# Design review: a helical minibinder against PhoP

The target is the virulence transcriptional regulatory protein PhoP from a Flavobacteriales bacterium, possibly a single domain of it: MPHVVLLEDDALVRTLLTRRMLENRWQVTALADARSLDILLRQGLPDLIVVDIGLPHLDGLTVVEDLRARGITVPVLVLTAYDQPHLIAAVRGAGADDLVQKPCDHEVLIERMQRLMAA

The starting design is a 70-residue minibinder: PPLSPGEAEREEYEQRKALLRELIGILKEEVAGKSPVVLAKLNAKLAELDRGEILPDKAVEEAAALVDRN

Here is the predicted structure of the unmutated complex.
């Protein structure tokens, strides 16, 4: 059973996405805070990490950079409300494997997640 | 042109209402045929939201708790 970690501080979005992922029969751990992510990863690696870079007190780009600097190769999908090309390039340059712009169709998001986990 | 502060606030509120309706739809499917009482409470929550009687973020906490508790 695939295990997905979701980092999203907006409770409505976090709850909605969690429920959508659970419909797919995945194991989901939803976190509001990047510090919780660090603690979780010390105990075991998930199959996919989803990061919302729009976190108001967290830099999602810094989260991805830190994961890669620590040698963690778990696939990372970034959710973003931003469509600026230099930000998109920076996110991929930090080591993200895919980027999906919000709002997005949940079927598209799930398909992207499946592709990353099957790779 | 960019939305005024008042227009942006209303647009964000409507977007959050739409997200909450989607979430409640998912929750109703989870309890379909299993708990008519929870289903009725979820529909009541939608009615409260449509009437502006509850903020969307508050409603999400209450709706999720209804399903998880039952």
């Amino acid at each position: 059973m695939p295990h997905v970690v979701l980092l999203e501080d907006d409770a409505l979005v976090r709850t909605l996405l969690t429920r959508r992922m659970l419909e797919n029969r995945w194991q989901v751990t939803a976190l509001a805070d990047a510090r919780s992510l660090d603690i979780l990863l010390r105990q075991g690696l998930p199959d996919l990490i989803v990061v919302d870079i729009g976190l108001p007190h967290l830099d999602g780009l810094t989260v991805v950079e830190d994961l890669r600097a620590r040698g963690i190769t778990v696939p990372v999908l970034v959710l973003t409300a931003y469509d600026q090309p230099h930000l998109i390039a920076a996110v991929r340059g930090a080591g993200a494997d895919d980027l999906v712009q919000k709002p997005c169709d949940h079927e598209v998001l799930i398909e992207r997640m499946q592709r990353l986990m099957a790779a | 042109p960019p939305l005024s502060p008042g227009e942006a606030e209303r647009e964000e509120y409507e977007q959050r209402k739409a997200l909450l309706r989607e979430l409640i739809g998912i929750l109703k499917e989870e309890v379909a045929g299993k708990s008519p009482v929870v289903l009725a409470k979820l529909n009541a929550k939608l009615a409260e939201l449509d009437r502006g009687e509850i903020l969307p973020d508050k409603a999400v906490e209450e709706a999720a708790a209804l399903v998880d508790r039952n």

The site centres on a PhoP helix that runs from an uncharged patch (Leu12, Val13, Thr15, Leu16) to a charged one (Arg19, Arg20, Glu23). The target's Asp10, Lys102, Pro103 and His106 lie nearby. The binder lays helix 1 along this surface and adds contacts from helix 3.

All structures and outcomes here come from computation, and none has been measured in an experiment. Each variant is compared with the baseline, the best design up to that point. Target residues are identified as such, and all others are the binder's.

## Helix 1 along the target helix

The first variant is Ile26Tyr + Glu30Leu. Ile26 rests against PhoP's Arg19 and Arg20, and Glu30 forms a salt bridge with that same Arg19. The variant ranks far lower and cannot be placed reliably on the target. A crowding aromatic ring or a lost charge pair could be responsible, but the two cannot be separated here.

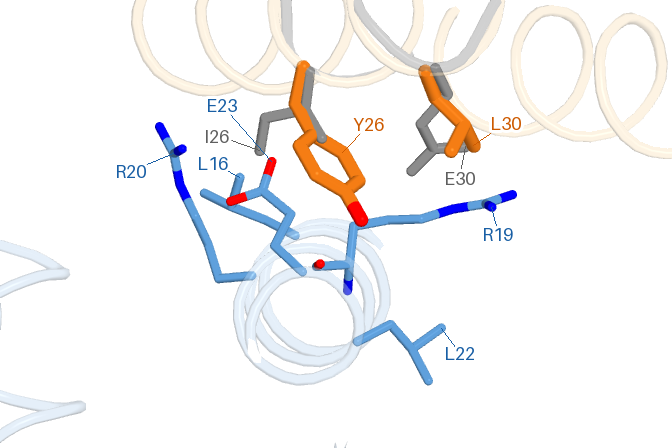
Ile26Tyr + Glu30Leu is laid onto the baseline pose near PhoP's Arg19, Arg20 and Glu23, with old side chains gray, new ones orange and target residues blue. Throughout, dashed lines are the polar contacts of just the one model drawn; the text follows the consensus of the predictions, so the two can differ.

Ile26Asn changes only the residue lying against the two target arginines. The modelled interface deteriorates sharply, leaving no dependable pose. Arginine has a hydrocarbon stem beneath its charged tip, and a polar amide probably covers those stems less well than isoleucine does.

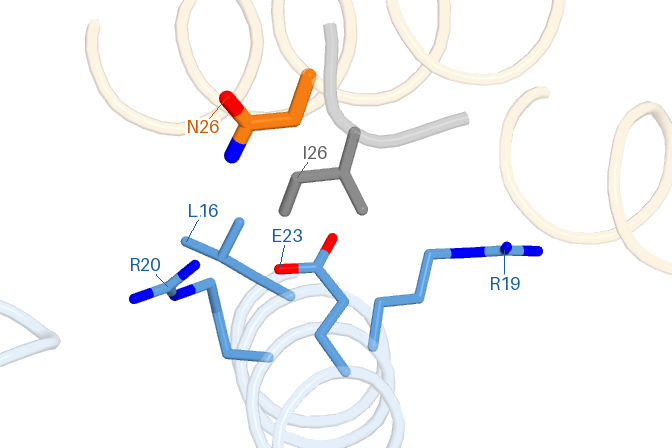
Ile26Asn is shown with PhoP's Leu16, Arg19, Arg20 and Glu23.

Leu23Ala shortens a side chain that touches the target's Thr15 and Leu16. This swap alone ranks far lower, and the binder's placement becomes uncertain. Alanine likely leaves a gap in the middle of the nonpolar contact.

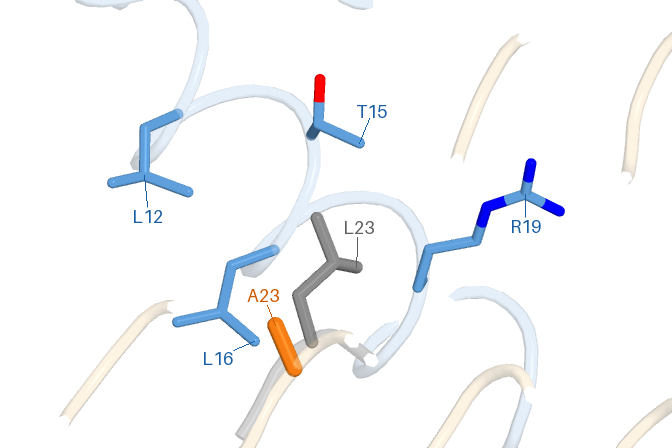
Leu23Ala is overlaid on the baseline pose beside PhoP's Leu12, Thr15, Leu16 and Arg19.

Glu22Asp + Ile26Arg alters two neighbours of PhoP's Arg20: Ile26 leans on it, while Glu22 pairs with its charge and also touches target Leu16. The design falls far below the baseline, with no trustworthy pose. Aspartate may be too short for the salt bridge, and Arg26 would bring positive charge up to two target arginines.

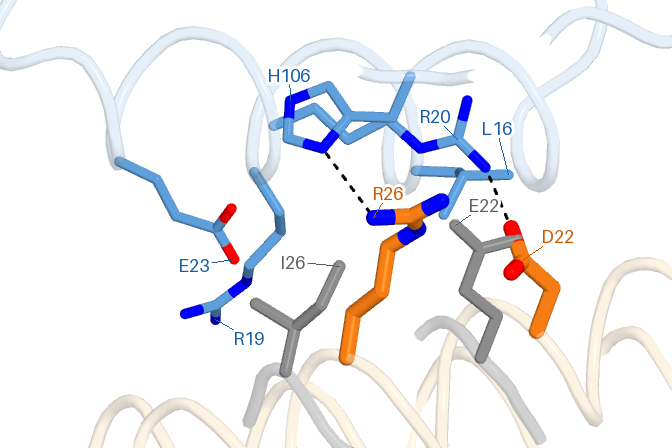
Glu22Asp + Ile26Arg appears with PhoP's Leu16, Arg19, Arg20 and His106.

In Arg16Trp + Ala64Asp, the outgoing arginine bridges to PhoP's Asp10 and lies against its Leu12, whereas Ala64 on helix 3 has no consistent target contact. The modelled interface deteriorates badly, and no clear docking emerges. Tryptophan cannot keep the salt bridge, though an aspartate within helix 3 could also unsettle the binder's fold.

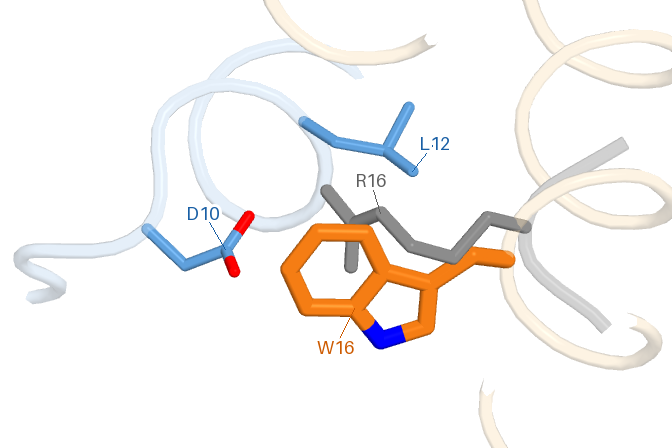
Arg16Trp is shown beside PhoP's Asp10 and Leu12.

## Around PhoP's Arg19, Arg20 and Glu23

Glu29Arg reverses a negative charge that sits close to the target's Glu23. The variant ranks higher and becomes the baseline. Arg29 forms a salt bridge with that glutamate, which Ile26 now touches too. Turning repulsion into attraction apparently outweighs the new arginine's proximity to PhoP's Arg20.

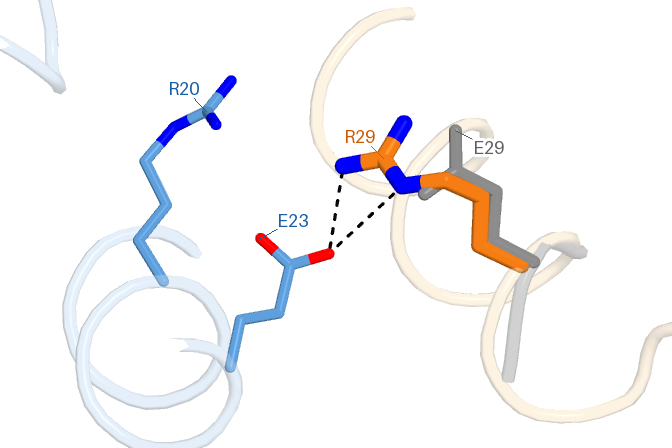
Glu29Arg is shown with PhoP's Arg20 and Glu23.

Leu20Ala + Ile26Val trims two side chains, the first touching target Leu12 and the second the target's Arg19, Arg20 and Glu23. The modelled interface improves, and both swaps carry forward. Val26 keeps the same partners, while Ala20 only grazes PhoP's Leu12. Glu22 stops leaning on target Arg20, Val60 leaves target Thr15, and Asp57 moves away from the like charge of target Asp10. The binder may be settling a little differently, but neither swap can be credited alone.

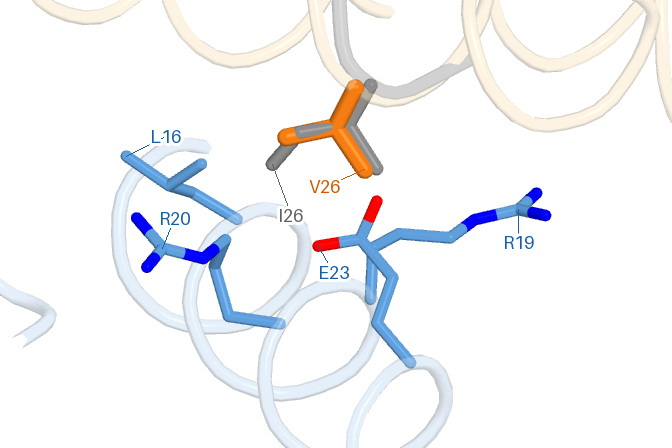
Ile26Val appears among PhoP's Leu16, Arg19, Arg20 and Glu23.

Leu27Glu + Arg29Glu replaces a leucine lying against target Arg19 and the arginine paired with target Glu23. It ranks far lower, without a reliable pose. Glu29 presumably restores the earlier repulsion, and Glu27 may lose more in nonpolar contact than it gains from an opposite charge nearby.

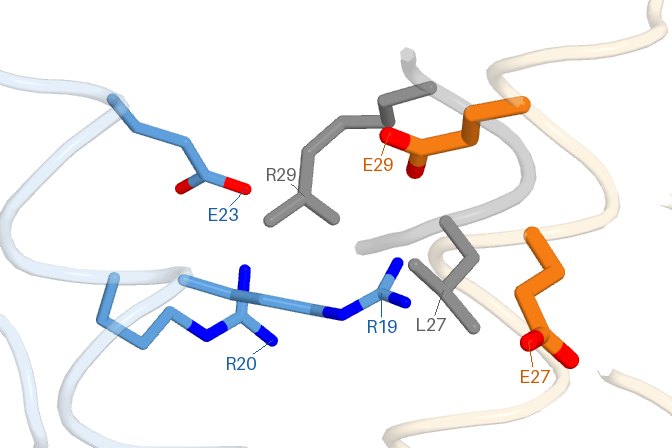
Leu27Glu + Arg29Glu is shown facing PhoP's Arg19, Arg20 and Glu23.

## The stretch from PhoP's Leu12 to Arg20

Val60Glu puts an acid on helix 3 where valine touches the target's Leu12. The modelled interface deteriorates severely, and the binder's position is unresolved. A likely cause is the cost of holding a charge against leucine, perhaps compounded by the nearby target Asp10.

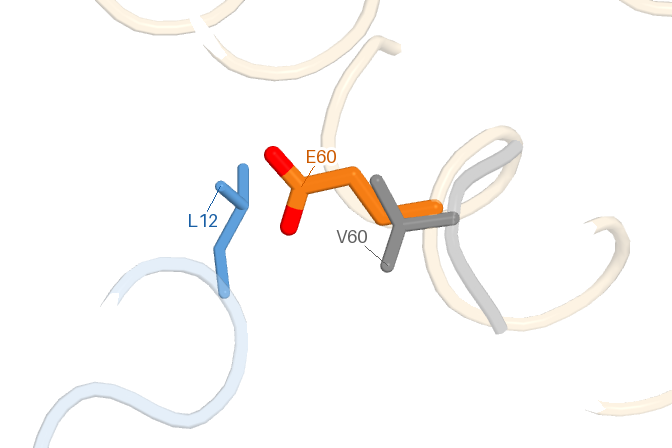
Val60Glu is superimposed on the baseline pose next to PhoP's Leu12.

Arg16Asn + Leu23Met changes the partner of PhoP's Asp10 and Leu12, along with the leucine that now spans its Thr15, Leu16 and Arg19. The pair ranks far lower and yields no credible placement. Asparagine cannot form the salt bridge, and flexible methionine may fit less snugly than branched leucine.

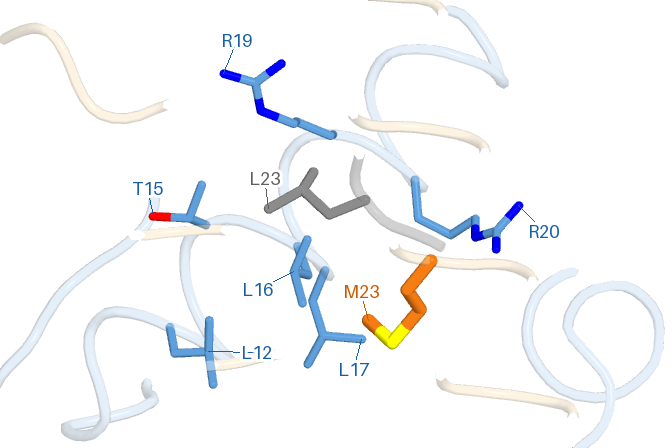
Leu23Met is shown with PhoP's Leu12, Thr15, Leu16 and Arg19.

Leu19Phe + Leu27Phe enlarges leucines that touch target Leu12 and target Arg19, respectively. The result ranks far below the baseline. Phe19 reaches PhoP's Leu12, Val13 and Pro103, and Phe27 stays against its Arg19. However, that arginine loses both its contact with Val26 and its salt bridge with Asp68. The rings seem to gain new contacts at the expense of more useful ones.

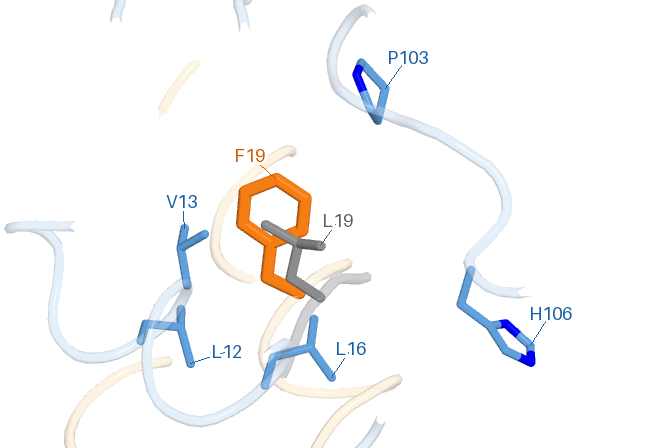
Leu19Phe appears with PhoP's Leu12, Val13, Leu16 and Pro103.

Leu23Trp places the largest side chain where leucine meets the target's Thr15, Leu16 and Arg19. The modelled interface deteriorates greatly, with no well-defined pose. Taken with the alanine result, this suggests a space that leucine fills and tryptophan overfills.

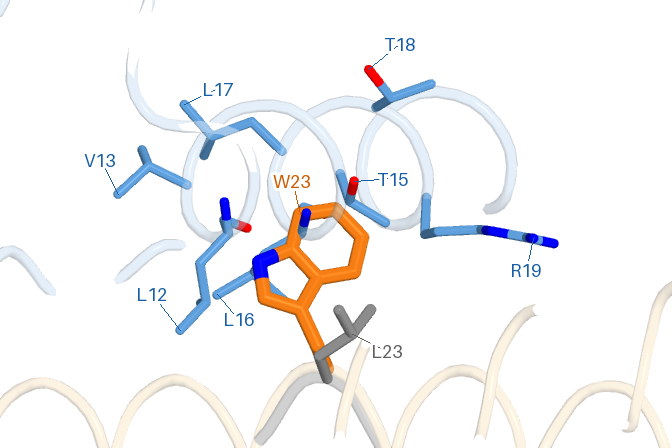
Leu23Trp is laid onto the baseline pose near PhoP's Leu12, Thr15, Leu16 and Arg19.

Leu23Met + Arg29His changes that same leucine and the arginine bridging to target Glu23. It ranks far lower, and its docking is uncertain. Histidine is shorter than arginine and mostly neutral, so it probably gives up the salt bridge. Methionine is again suspect, but it has not been tested by itself.

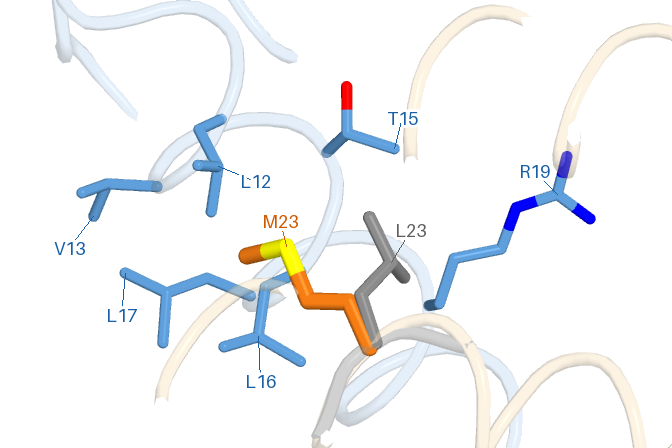
Leu23Met is overlaid on the baseline pose beside PhoP's Thr15, Leu16 and Arg19.

Val26Ile + Leu55Asp restores isoleucine where valine touches PhoP's Arg19, Arg20 and Glu23, and changes a loop residue with no lasting target contact. The ranking is essentially unchanged, so the baseline stays. Ile26 has the same partners as valine, and Asp55 finds none. Position 26 appears to accept either branched nonpolar residue.

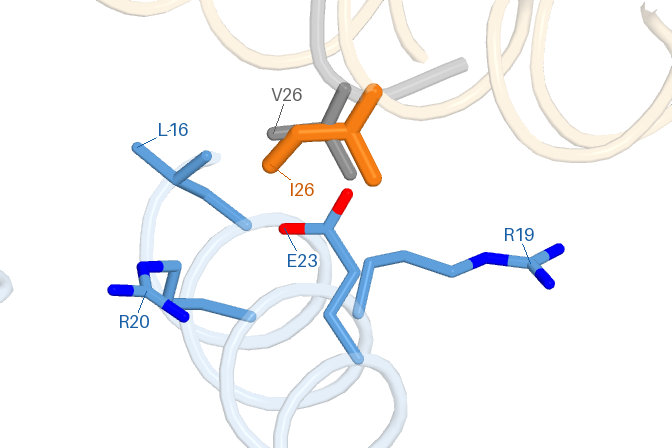
Val26Ile is shown with PhoP's Leu16, Arg19, Arg20 and Glu23.

## PhoP's Pro103 loop and the neighbouring helix

Gln15Tyr + Arg69Asn swaps one residue on helix 1 and one on helix 3, neither in regular contact with the target. The modelled interface improves, and both join the baseline. Tyr15 lies against PhoP's Pro103, while Asn69 remains out of contact. Aromatic rings pair well with proline, which makes tyrosine the likelier contributor, although its effect is not isolated.

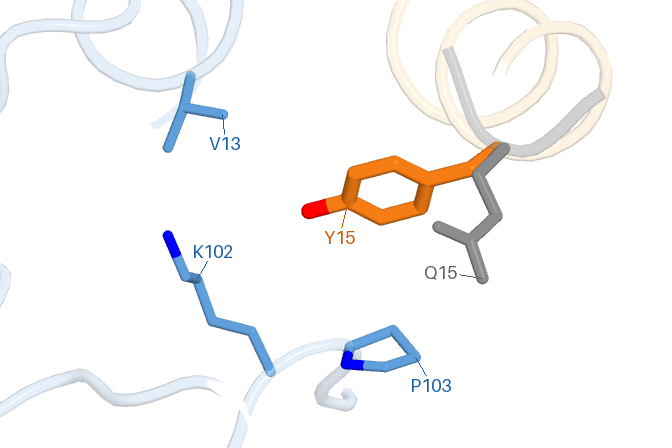
Gln15Tyr is shown near PhoP's Val13, Lys102 and Pro103.

Val60Gly removes the helix 3 side chain that rests on target Leu12. This variant ranks higher and is kept. Gly60 hardly reaches that leucine, but Asp57 now settles against it. Glycine usually destabilizes a helix, so the gain may come from letting helix 3 sit differently, in a way that valine or the longer, charged glutamate would hinder.

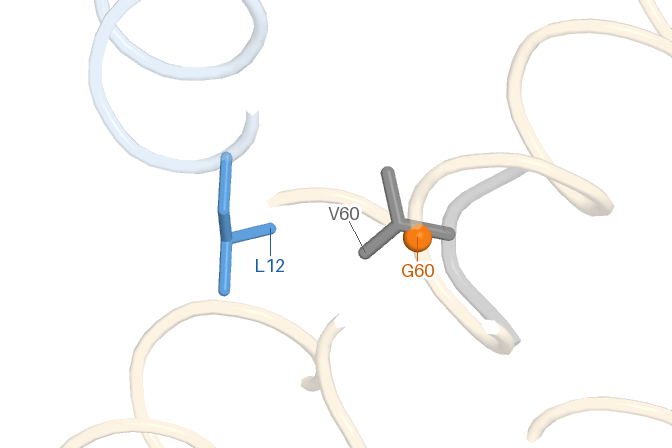
Val60Gly is shown beside PhoP's Leu12.

Tyr15Arg + Ala63Ser replaces the ring on target Pro103 and an alanine with no stable target contact. The variant ranks lower. Neither new residue holds a contact with PhoP. Val26 gains one with target Glu23, but Leu19 parts from target Leu16, and Glu22 no longer leans on target His106. This fits a useful role for tyrosine, though Ser63 may share the blame.

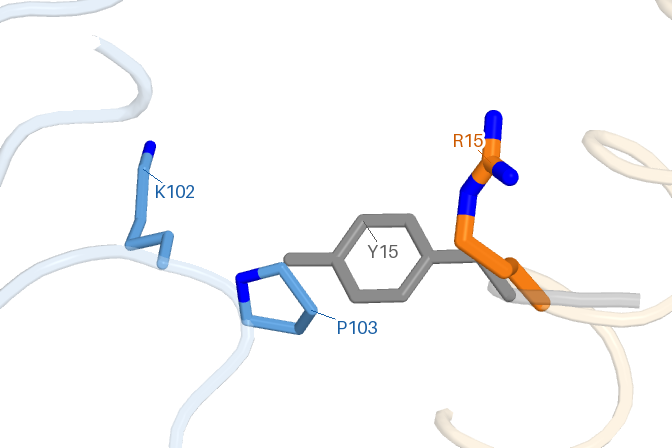
Tyr15Arg appears with PhoP's Lys102 and Pro103.

Leu23Gln puts a polar residue of similar size where leucine touches the target's Thr15, Leu16 and Arg19. The modelled interface deteriorates steeply. Gln23 still touches PhoP's Thr15 and forms a hydrogen bond to the backbone of its Leu16, but loses the other nonpolar contacts. The hydrogen bond apparently cannot repay that loss and the cost of burying an amide.

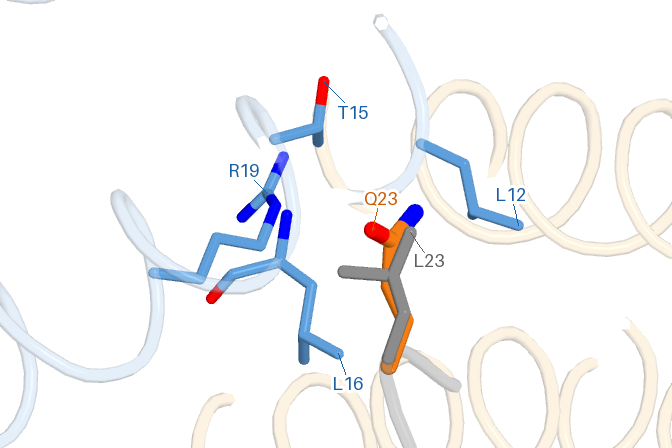
Leu23Gln is shown with PhoP's Leu12, Thr15, Leu16 and Arg19.

## The interface as a whole

The best design in the series is: PPLSPGEAEREEYEYRKALARELIGVLKREVAGKSPVVLAKLNAKLAELDRGEILPDKAGEEAAALVDNN

It carries Gln15Tyr + Leu20Ala + Ile26Val + Glu29Arg + Val60Gly + Arg69Asn. It ranks far higher than the start, and its interface is predicted with confidence.

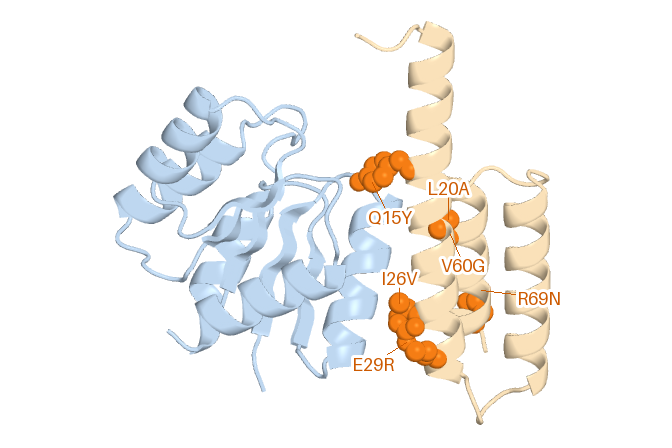
The final complex shows PhoP in pale blue and the binder in pale orange, with side chains that differ from the start as orange spheres.

The predictions favor a nonpolar stripe of moderately sized side chains on helix 1. Leu23 is the clearest requirement, since smaller, larger and polar replacements each rank far lower. Position 26 suits valine or isoleucine against the stems of the target's arginines. Leucine is the best-supported choice at 19 and 27, though that evidence comes from paired swaps.

Around the stripe, the favored design matches PhoP's charges: Arg16 with target Asp10, Glu22 with target Arg20, Arg29 with target Glu23, and Glu30 and Asp68 with target Arg19. Of these, only Arg29 is supported by a single swap. The predictions also favor glycine at 60 and, less certainly, alanine at 20, both near target Leu12, and they point to tyrosine at 15 against target Pro103. They argue against aromatic bulk or polar groups within the stripe, glutamate at 29 or 60, and giving up existing salt bridges for extra contact.